Engineer: The target is Diazepam-binding inhibitor-like 5: MFLTLHPPAFSAGHHLERAEGPSLSTPMCQVEFEMACAAIKQLKGPVSDQEKLLVYSYYKQATQGDCNIPAPPATDLKAKAKWEAWNENKGMSKMDAMRIYIAKVEELKKNEAG

The starting nanobody, numbered sequentially rather than by an antibody scheme, is: QVQLQESGGGLVQAGGSLRLSCTTSGFTTPPSYYSWFRQAPGEEREFVGAIFSLTGSTDYADSVKGRFTISRDNAKNTFYLQMNSLKTEDTAVYYCAAARLGFDIDGSYTIYWGQGTQVTVSS

Backbone model:
């Protein structure tokens, strides 16, 4: 599953921060993160499975924090690969994971442009 | 076109060893995992083991743990199944497989299969 975009409430910006100045309340990292989630769905160039798993791992760390589920059974190879990728980021803060995710998506976009 | 081809199967006495090879071609980028399955006559195809590209970790079916080892040689686009202490119940057609992840990582994996190689363990 691609990373899910936040609902349309993001598109206007009006509802988030009307009472405060432009430097307050709306985390720019969160907005950039959601835009990166949308952008990754538009990529057309080749992306290795290792890079796909890294992007997945940063997404999970950013949205859910440290991997806190038991390793899936060996027979579920798809789930095991994803679990191992997520578990590798244990200890990374959610905010750092967001920043890394954004940077990685920008890198992949740049590689596509060539 | 992605292709996988097994080699190294054959007849071996119980307690013996064999090494199977799986040569891969046509992958423009490395797949997420490489695996071995086997199928004995009249039975369903069963998982033997896997090696994961990102972490290098391995998993094995309980029936082969401690006896079988998966390894890979990225320079040769080949991965292996080292089978030691073979038993007659290891007799099967062995298939290699590799999986490529779709860009939607929560979506489907595409699995590519080899044609199979026979391993026969005689008592």
């Amino acid at each position: 599953m691609f990373l899910t975009l936040h609902p349309p409430a993001f598109s206007a910006g009006h509802h988030l921060e009307r009472a405060e100045g432009p430097s307050l309340s709306t985390p720019m990292c969160q907005v950039e993160f959601e835009m990166a989630c949308a952008a990754i769905k538009q990529l057309k160039g080749p992306v290795s499975d290792q890079e796909k798993l890294l992007v997945y791992s940063y997404y999970k760390q950013a949205t859910q924090g440290d991997c806190n589920i038991p390793a899936p059974p060996a027979t579920d190879l798809k789930a095991k690969a994803k679990w191992e990728a997520w578990n590798e980021n244990k200890g990374m803060s959610k905010m750092d994971a967001m920043r890394i995710y954004i940077a990685k998506v920008e890198e992949l976009k740049k590689n596509e442009a060539g | 076109q992605v292709q996988l081809q097994e080699s190294g199967g054959g007849l071996v006495q119980a307690g013996g060893s064999l090494r199977l090879s799986c040569t891969t071609s046509g992958f423009t980028t490395p797949p997420s995992y490489y695996s071995w399955f086997r199928q004995a006559p009249g039975e369903e195809r069963e998982f033997v083991g896997a090696i994961f590209s990102l972490t290098g970790s391995t998993d094995y079916a309980d029936s082969v743990k401690g006896r079988f080892t998966i390894s890979r040689d990225n320079a040769k686009n080949t991965f292996y199944l080292q089978m030691n202490s073979l038993k007659t119940e290891d007799t099967a057609v062995y298939y290699c497989a590799a999986a490529r992840l779709g860009f939607d990582i929560d979506g489907s994996y595409t699995i590519y299969w080899g044609q199979g190689t026979q391993v026969t363990v005689s008592s």

Analyst: All structures and binding effects here are computed predictions, not laboratory measurements.

Engineer: The first round makes the binder swaps Y33V and F103R. True or false: this variant binds less tightly than the start.

Analyst: False; it is predicted to bind more tightly and becomes the reference. In CDR1, valine keeps tyrosine's contact with target L77. In CDR3, F103 lies against target I40, L43, V47 and K52, whereas arginine hydrogen-bonds to the L43 backbone. Binder Y109 also picks up target L77 as binder F47, A50 and F52 lose it. Neither swap can be credited alone.

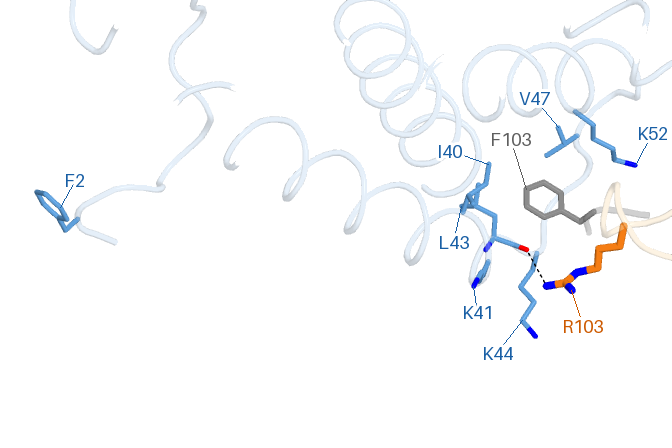
F103R is shown near target I40, L43, V47 and K52, with the old side chain gray, the new one orange and target residues blue. Only one of the repeated predictions is pictured each time, with dashes for its possible hydrogen bonds; some don't hold up in repeat predictions, and the text doesn't count them.

Engineer: What would you expect L101H with G102E, both in CDR3, to do to binding strength?

Analyst: Probably weaken it, by the prediction. Histidine keeps the backbone hydrogen bonds to target D49 and K52 and adds a bond to D49, but trades leucine's packing against target K52 and L53 for K78. Glutamate loses glycine's backbone bond to target K52. Either loss could matter.

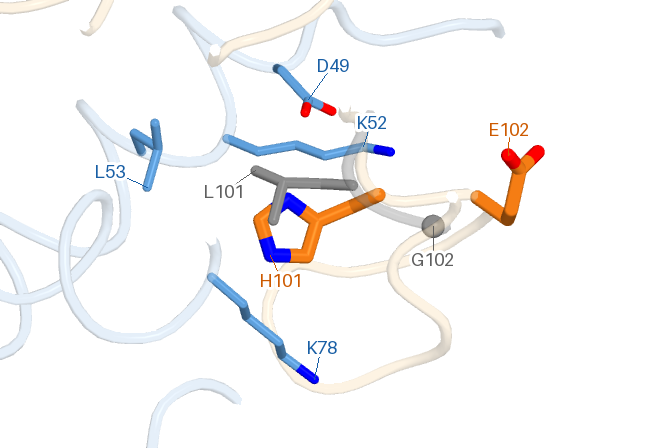
L101H and G102E are shown with target D49, K52, L53 and K78.

Engineer: Does V33Y with L101R tend to improve or spoil binding?

Analyst: It spoils predicted binding badly. In the reference, V33 touches target L77, and L101 rests against target D49, K52 and L53. The variant cannot be placed reliably, so there are no new contacts to explain the drop.

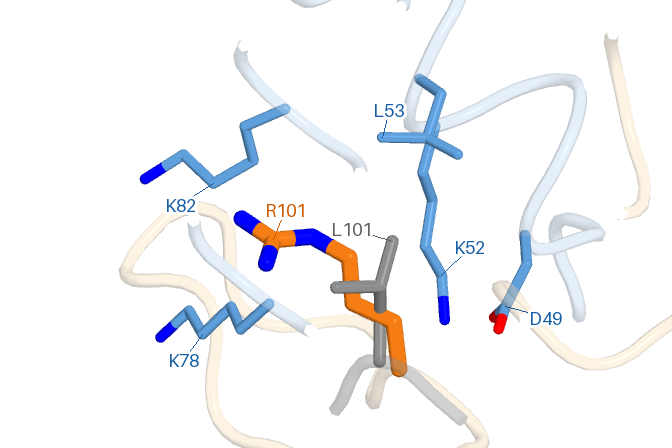
L101R is overlaid on the reference pose near target D49, K52 and L53.

Engineer: Say whether I105M, in CDR3, hurts or helps.

Analyst: It hurts in the model. Both side chains contact target Y56 and K82, but methionine meets target K52 in place of L53. Branched isoleucine may fit this helical surface better than a flexible, unbranched chain.

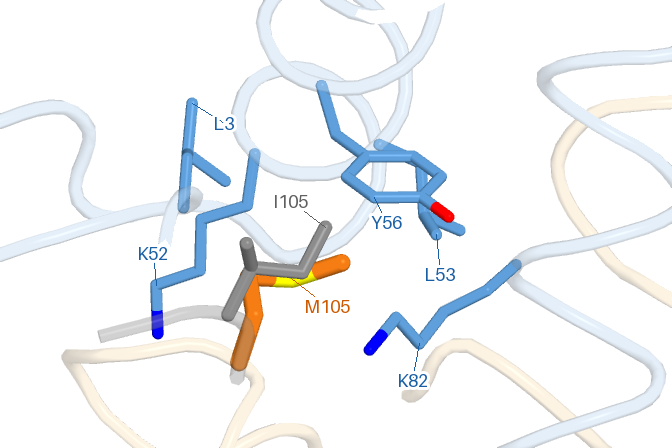
I105M is shown with target K52, L53, Y56 and K82.

Engineer: Does S53L, in CDR2, make the association less stable?

Analyst: No, the modelled association becomes more stable, and S53L joins the reference. Serine and leucine both only graze target Q50, so the contacts do not explain the gain.

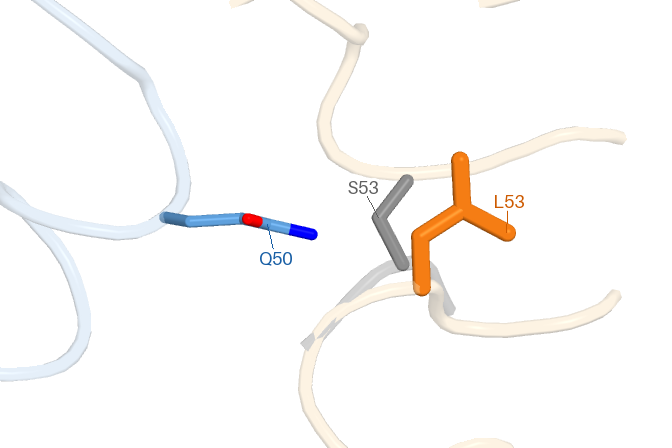
S53L is shown beside target Q50.

Engineer: True or false: the G102D variant binds less tightly than the reference.

Analyst: True, its predicted binding is weaker. Aspartate retains glycine's backbone hydrogen bond to target K52, so no lost contact accounts for it. This spot in CDR3 may prefer glycine's small size or flexibility, even with a lysine nearby to attract an acid.

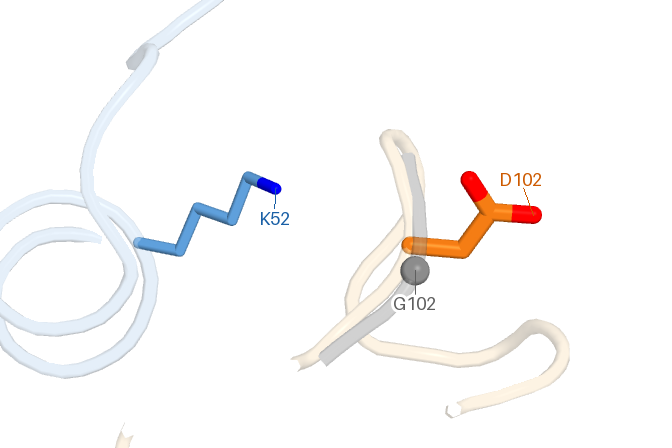
G102D is shown beside target K52.

Engineer: What do you expect from D59I together with L101K?

Analyst: Probably much weaker binding, with no dependable modelled pose. D59I removes the CDR2 acid that forms a salt bridge with target K80, while L101K puts a charge where leucine meets target D49, K52 and L53. Both are plausible costs, but this round cannot separate them.

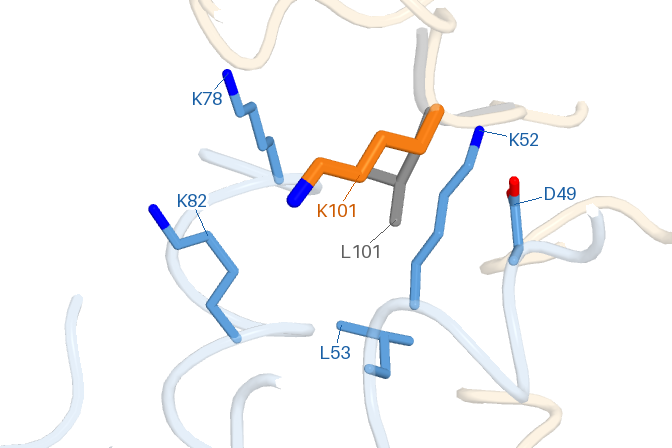
L101K is overlaid on the reference pose near target D49, K52 and L53.

Engineer: Do V33L and F52L together improve or spoil binding?

Analyst: They are predicted to spoil it severely. Binder position 33 still touches target L77. In CDR2, F52 lies against target K80 and A81; leucine meets A81 and E84 instead, and binder T55 stops packing against that glutamate. Losing the broad aromatic face may be costly, though V33L could contribute.

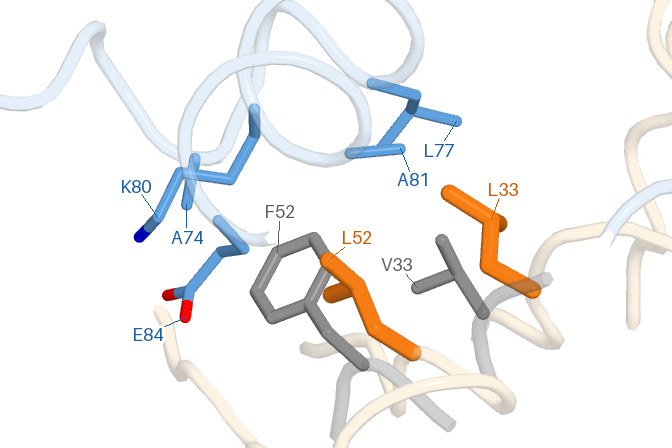
F52L and V33L are shown with target L77, K80, A81 and E84.

Engineer: Say whether L101R on its own hurts or helps.

Analyst: It hurts predicted binding greatly. Arginine keeps leucine's packing partners and adds a backbone bond to target K52, but binder I105 loses its hold on target L53, Y56 and K82. A long, positive side chain among the target's lysines may unsettle the neighboring loop. This swap could also be enough to explain the drop when it is paired with V33Y.

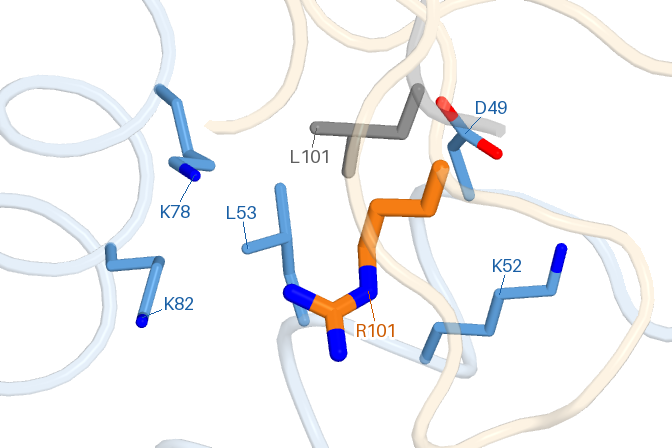
L101R is shown with target D49, K52, L53, K78 and K82.

Engineer: Do L54W and G102W make the association less stable?

Analyst: Yes, far less stable in the prediction. In CDR2, W54 keeps leucine's contacts with target Q50, L53, L54 and A85. W102 loses glycine's backbone bond and spreads over target K52, L53, Y56 and K82. Meanwhile, binder I105 loses target L53 and Y56, and binder L101 stops packing against target K52. That suggests W102 crowds its neighbors, although its effect is not isolated.

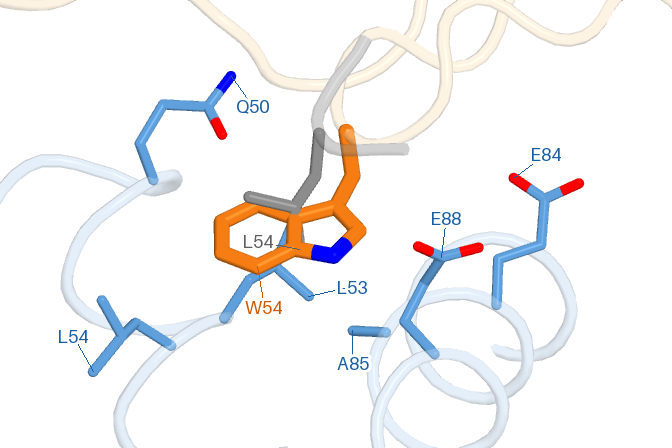
L54W is shown with target Q50, L53, L54 and A85.

Engineer: True or false: S57R, in CDR2, gives looser binding than the reference.

Analyst: False; predicted binding is roughly equal, and serine stays. Serine hydrogen-bonds to target E84, while arginine forms salt bridges with target E84 and E88. The cost of ordering a long side chain and stripping water from the charges may cancel that attraction.

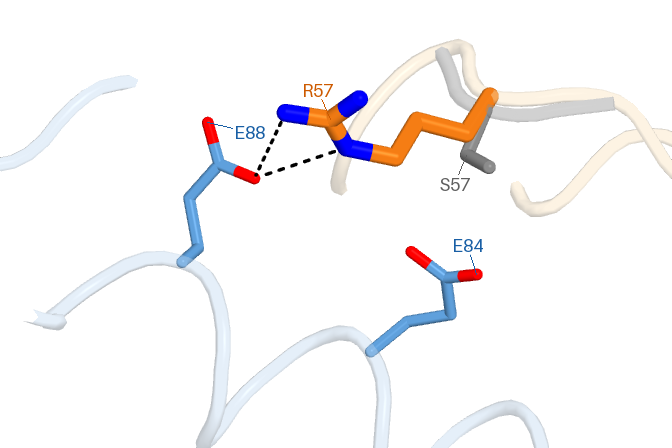
S57R is shown with target E84 and E88.

Engineer: What would you expect S32A with F52W to do?

Analyst: Probably strengthen binding, according to the model, and both enter the reference. In CDR1, alanine preserves serine's packing and backbone bond with target D49. Tryptophan keeps phenylalanine's contacts with target K80 and A81, extends to A74, L77 and E84, and hydrogen-bonds to the L77 backbone. Its larger ring and NH donor offer a likely explanation, but S32A may share the credit.

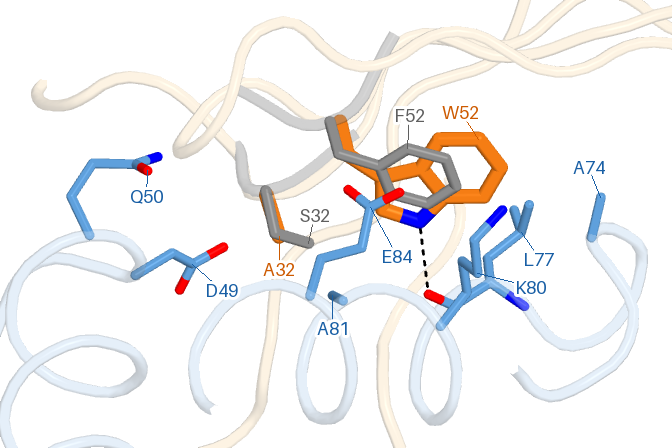
F52W and S32A are shown with target D49, A74, L77, K80, A81 and E84.

Engineer: Does V33N with L53W tend to improve or spoil binding?

Analyst: It tends to spoil predicted binding. Polar asparagine hardly reaches target L77, which valine packs against, while tryptophan makes fuller contact with target Q50 than leucine does. Binder W52 loses its bond to the target L77 backbone, binder L101 its backbone bond to target K52, and binder L54 its contact with target L53. The pair seems to disturb the fit across several loops.

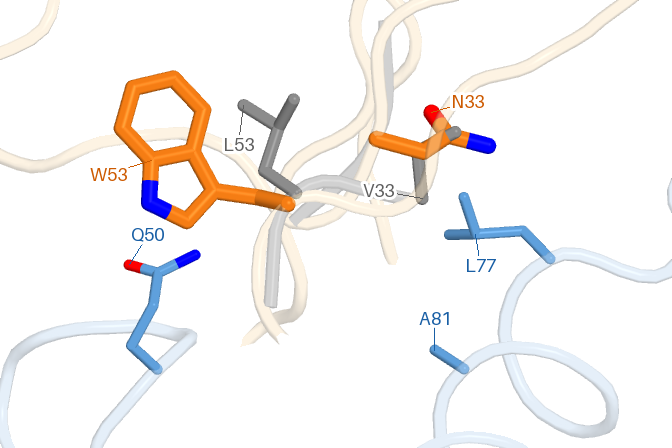
V33N and L53W are shown with target Q50, L77 and A81.

Engineer: Say whether W52N with L54V hurts or helps.

Analyst: The pair hurts modelled binding a great deal. Asparagine hydrogen-bonds to target E84 and the A81 backbone but gives up tryptophan's broad packing. The shorter valine no longer reaches target A85, and binder T55 and S57 lose their bonds to target E84. The new polar contacts apparently cannot repay those losses.

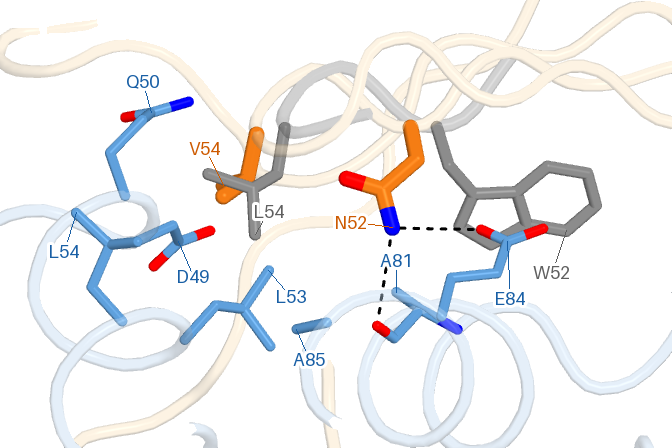
W52N and L54V are shown with target Q50, L53, L54, A81, E84 and A85.

Engineer: Does A32K make the association less stable?

Analyst: Yes, it is predicted to be much less stable. Alanine sits against target D49 and bonds to it through the backbone. Lysine might seem a natural partner for that acid, yet the variant has no trustworthy pose. Too little room for a long side chain is a possible reason.

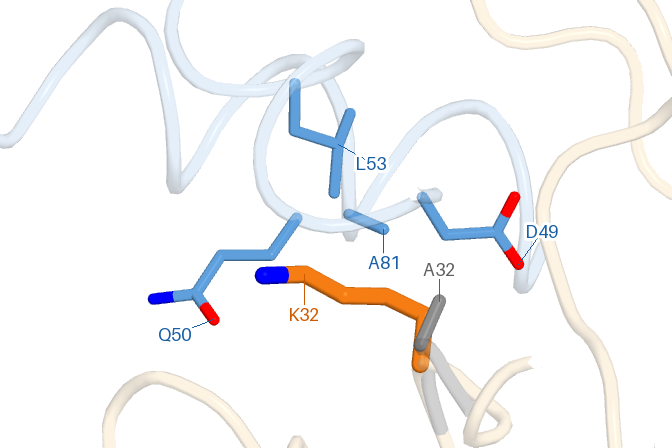
A32K is overlaid on the reference pose near target D49, Q50, L53 and A81.

Engineer: True or false: I105F with G107D, both in CDR3, binds less tightly than the reference.

Analyst: False; computed binding is about equal, and neither swap is kept. Phenylalanine retains target K52 but exchanges target L53, Y56 and K82 for I40 and V55. D107 keeps glycine's backbone bond to target K78 and forms a salt bridge with target K82, just as binder D106 loses its own. Contacts seem to be traded with little net gain.

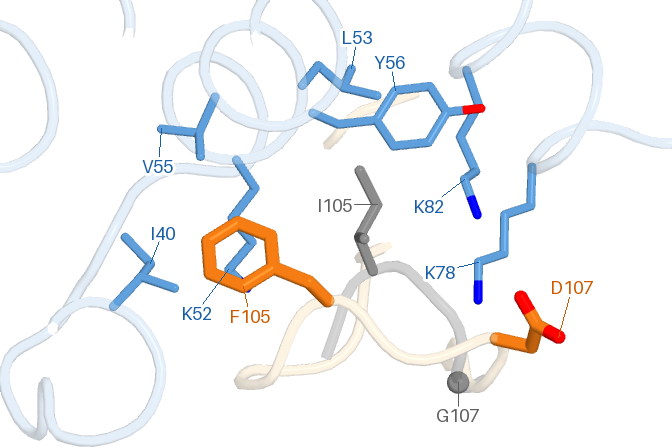
I105F and G107D are shown with target I40, K52, V55, Y56, K78 and K82.

Engineer: What do you expect from L53S, which restores the binder's starting serine?

Analyst: Probably weaker binding, by the prediction, so leucine stays, in agreement with the S53L round. Either residue only brushes target Q50. With serine, however, binder P31 loses its backbone bond to target Q50, binder W52 its bond to target L77, and binder L101 its contact with target K78. Leucine may act indirectly by positioning the loops.

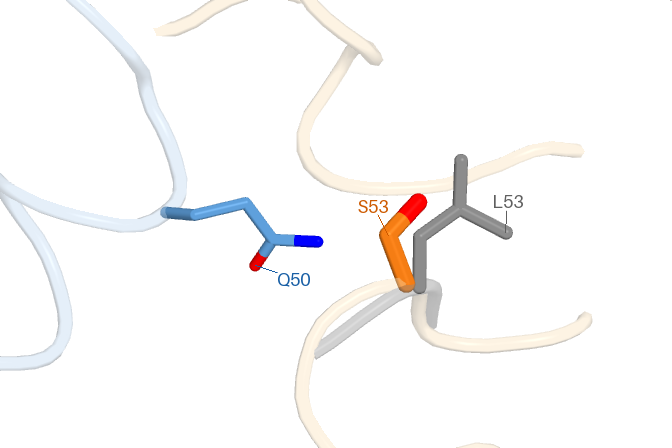
L53S is shown beside target Q50.

Engineer: Which design is best overall?

Analyst: The reference carrying S32A, Y33V, F52W, S53L and F103R. It has a confidently modelled interface and is predicted to bind far better than the start: QVQLQESGGGLVQAGGSLRLSCTTSGFTTPPAVYSWFRQAPGEEREFVGAIWLLTGSTDYADSVKGRFTISRDNAKNTFYLQMNSLKTEDTAVYYCAAARLGRDIDGSYTIYWGQGTQVTVSS

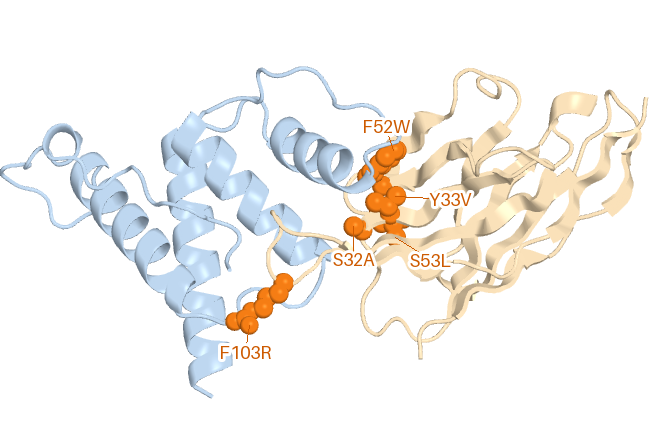
The whole final complex shows the target in pale blue and the binder in pale orange, with side chains that differ from the start as orange spheres.

Engineer: What does this target want from a binder?

Analyst: The predictions favor well-fitted hydrophobic side chains against its helices. On the binder, that means a broad tryptophan at 52 over target L77, K80 and A81, valine at 33 beside target L77, and leucines at 54 and 101 with isoleucine at 105 around target L53. They also favor small residues at binder 32 and 102, whose backbones bond to target D49 and K52, and leucine at binder 53 despite its slight contact. Binder R103 comes from a favorable pair but makes no clear contact in the final complex.

Polar partners complete the modelled interface: binder T55 and S57 bond to target E84, while binder D59 and D106 pair with target K80 and K82. The predictions argue against positive charge at binder 32 or 101, replacing G102, or methionine at 105, and both pairs that shrink the aromatic at 52 fare badly. A new salt bridge, as at binder 57, is not in itself a reason to expect tighter binding.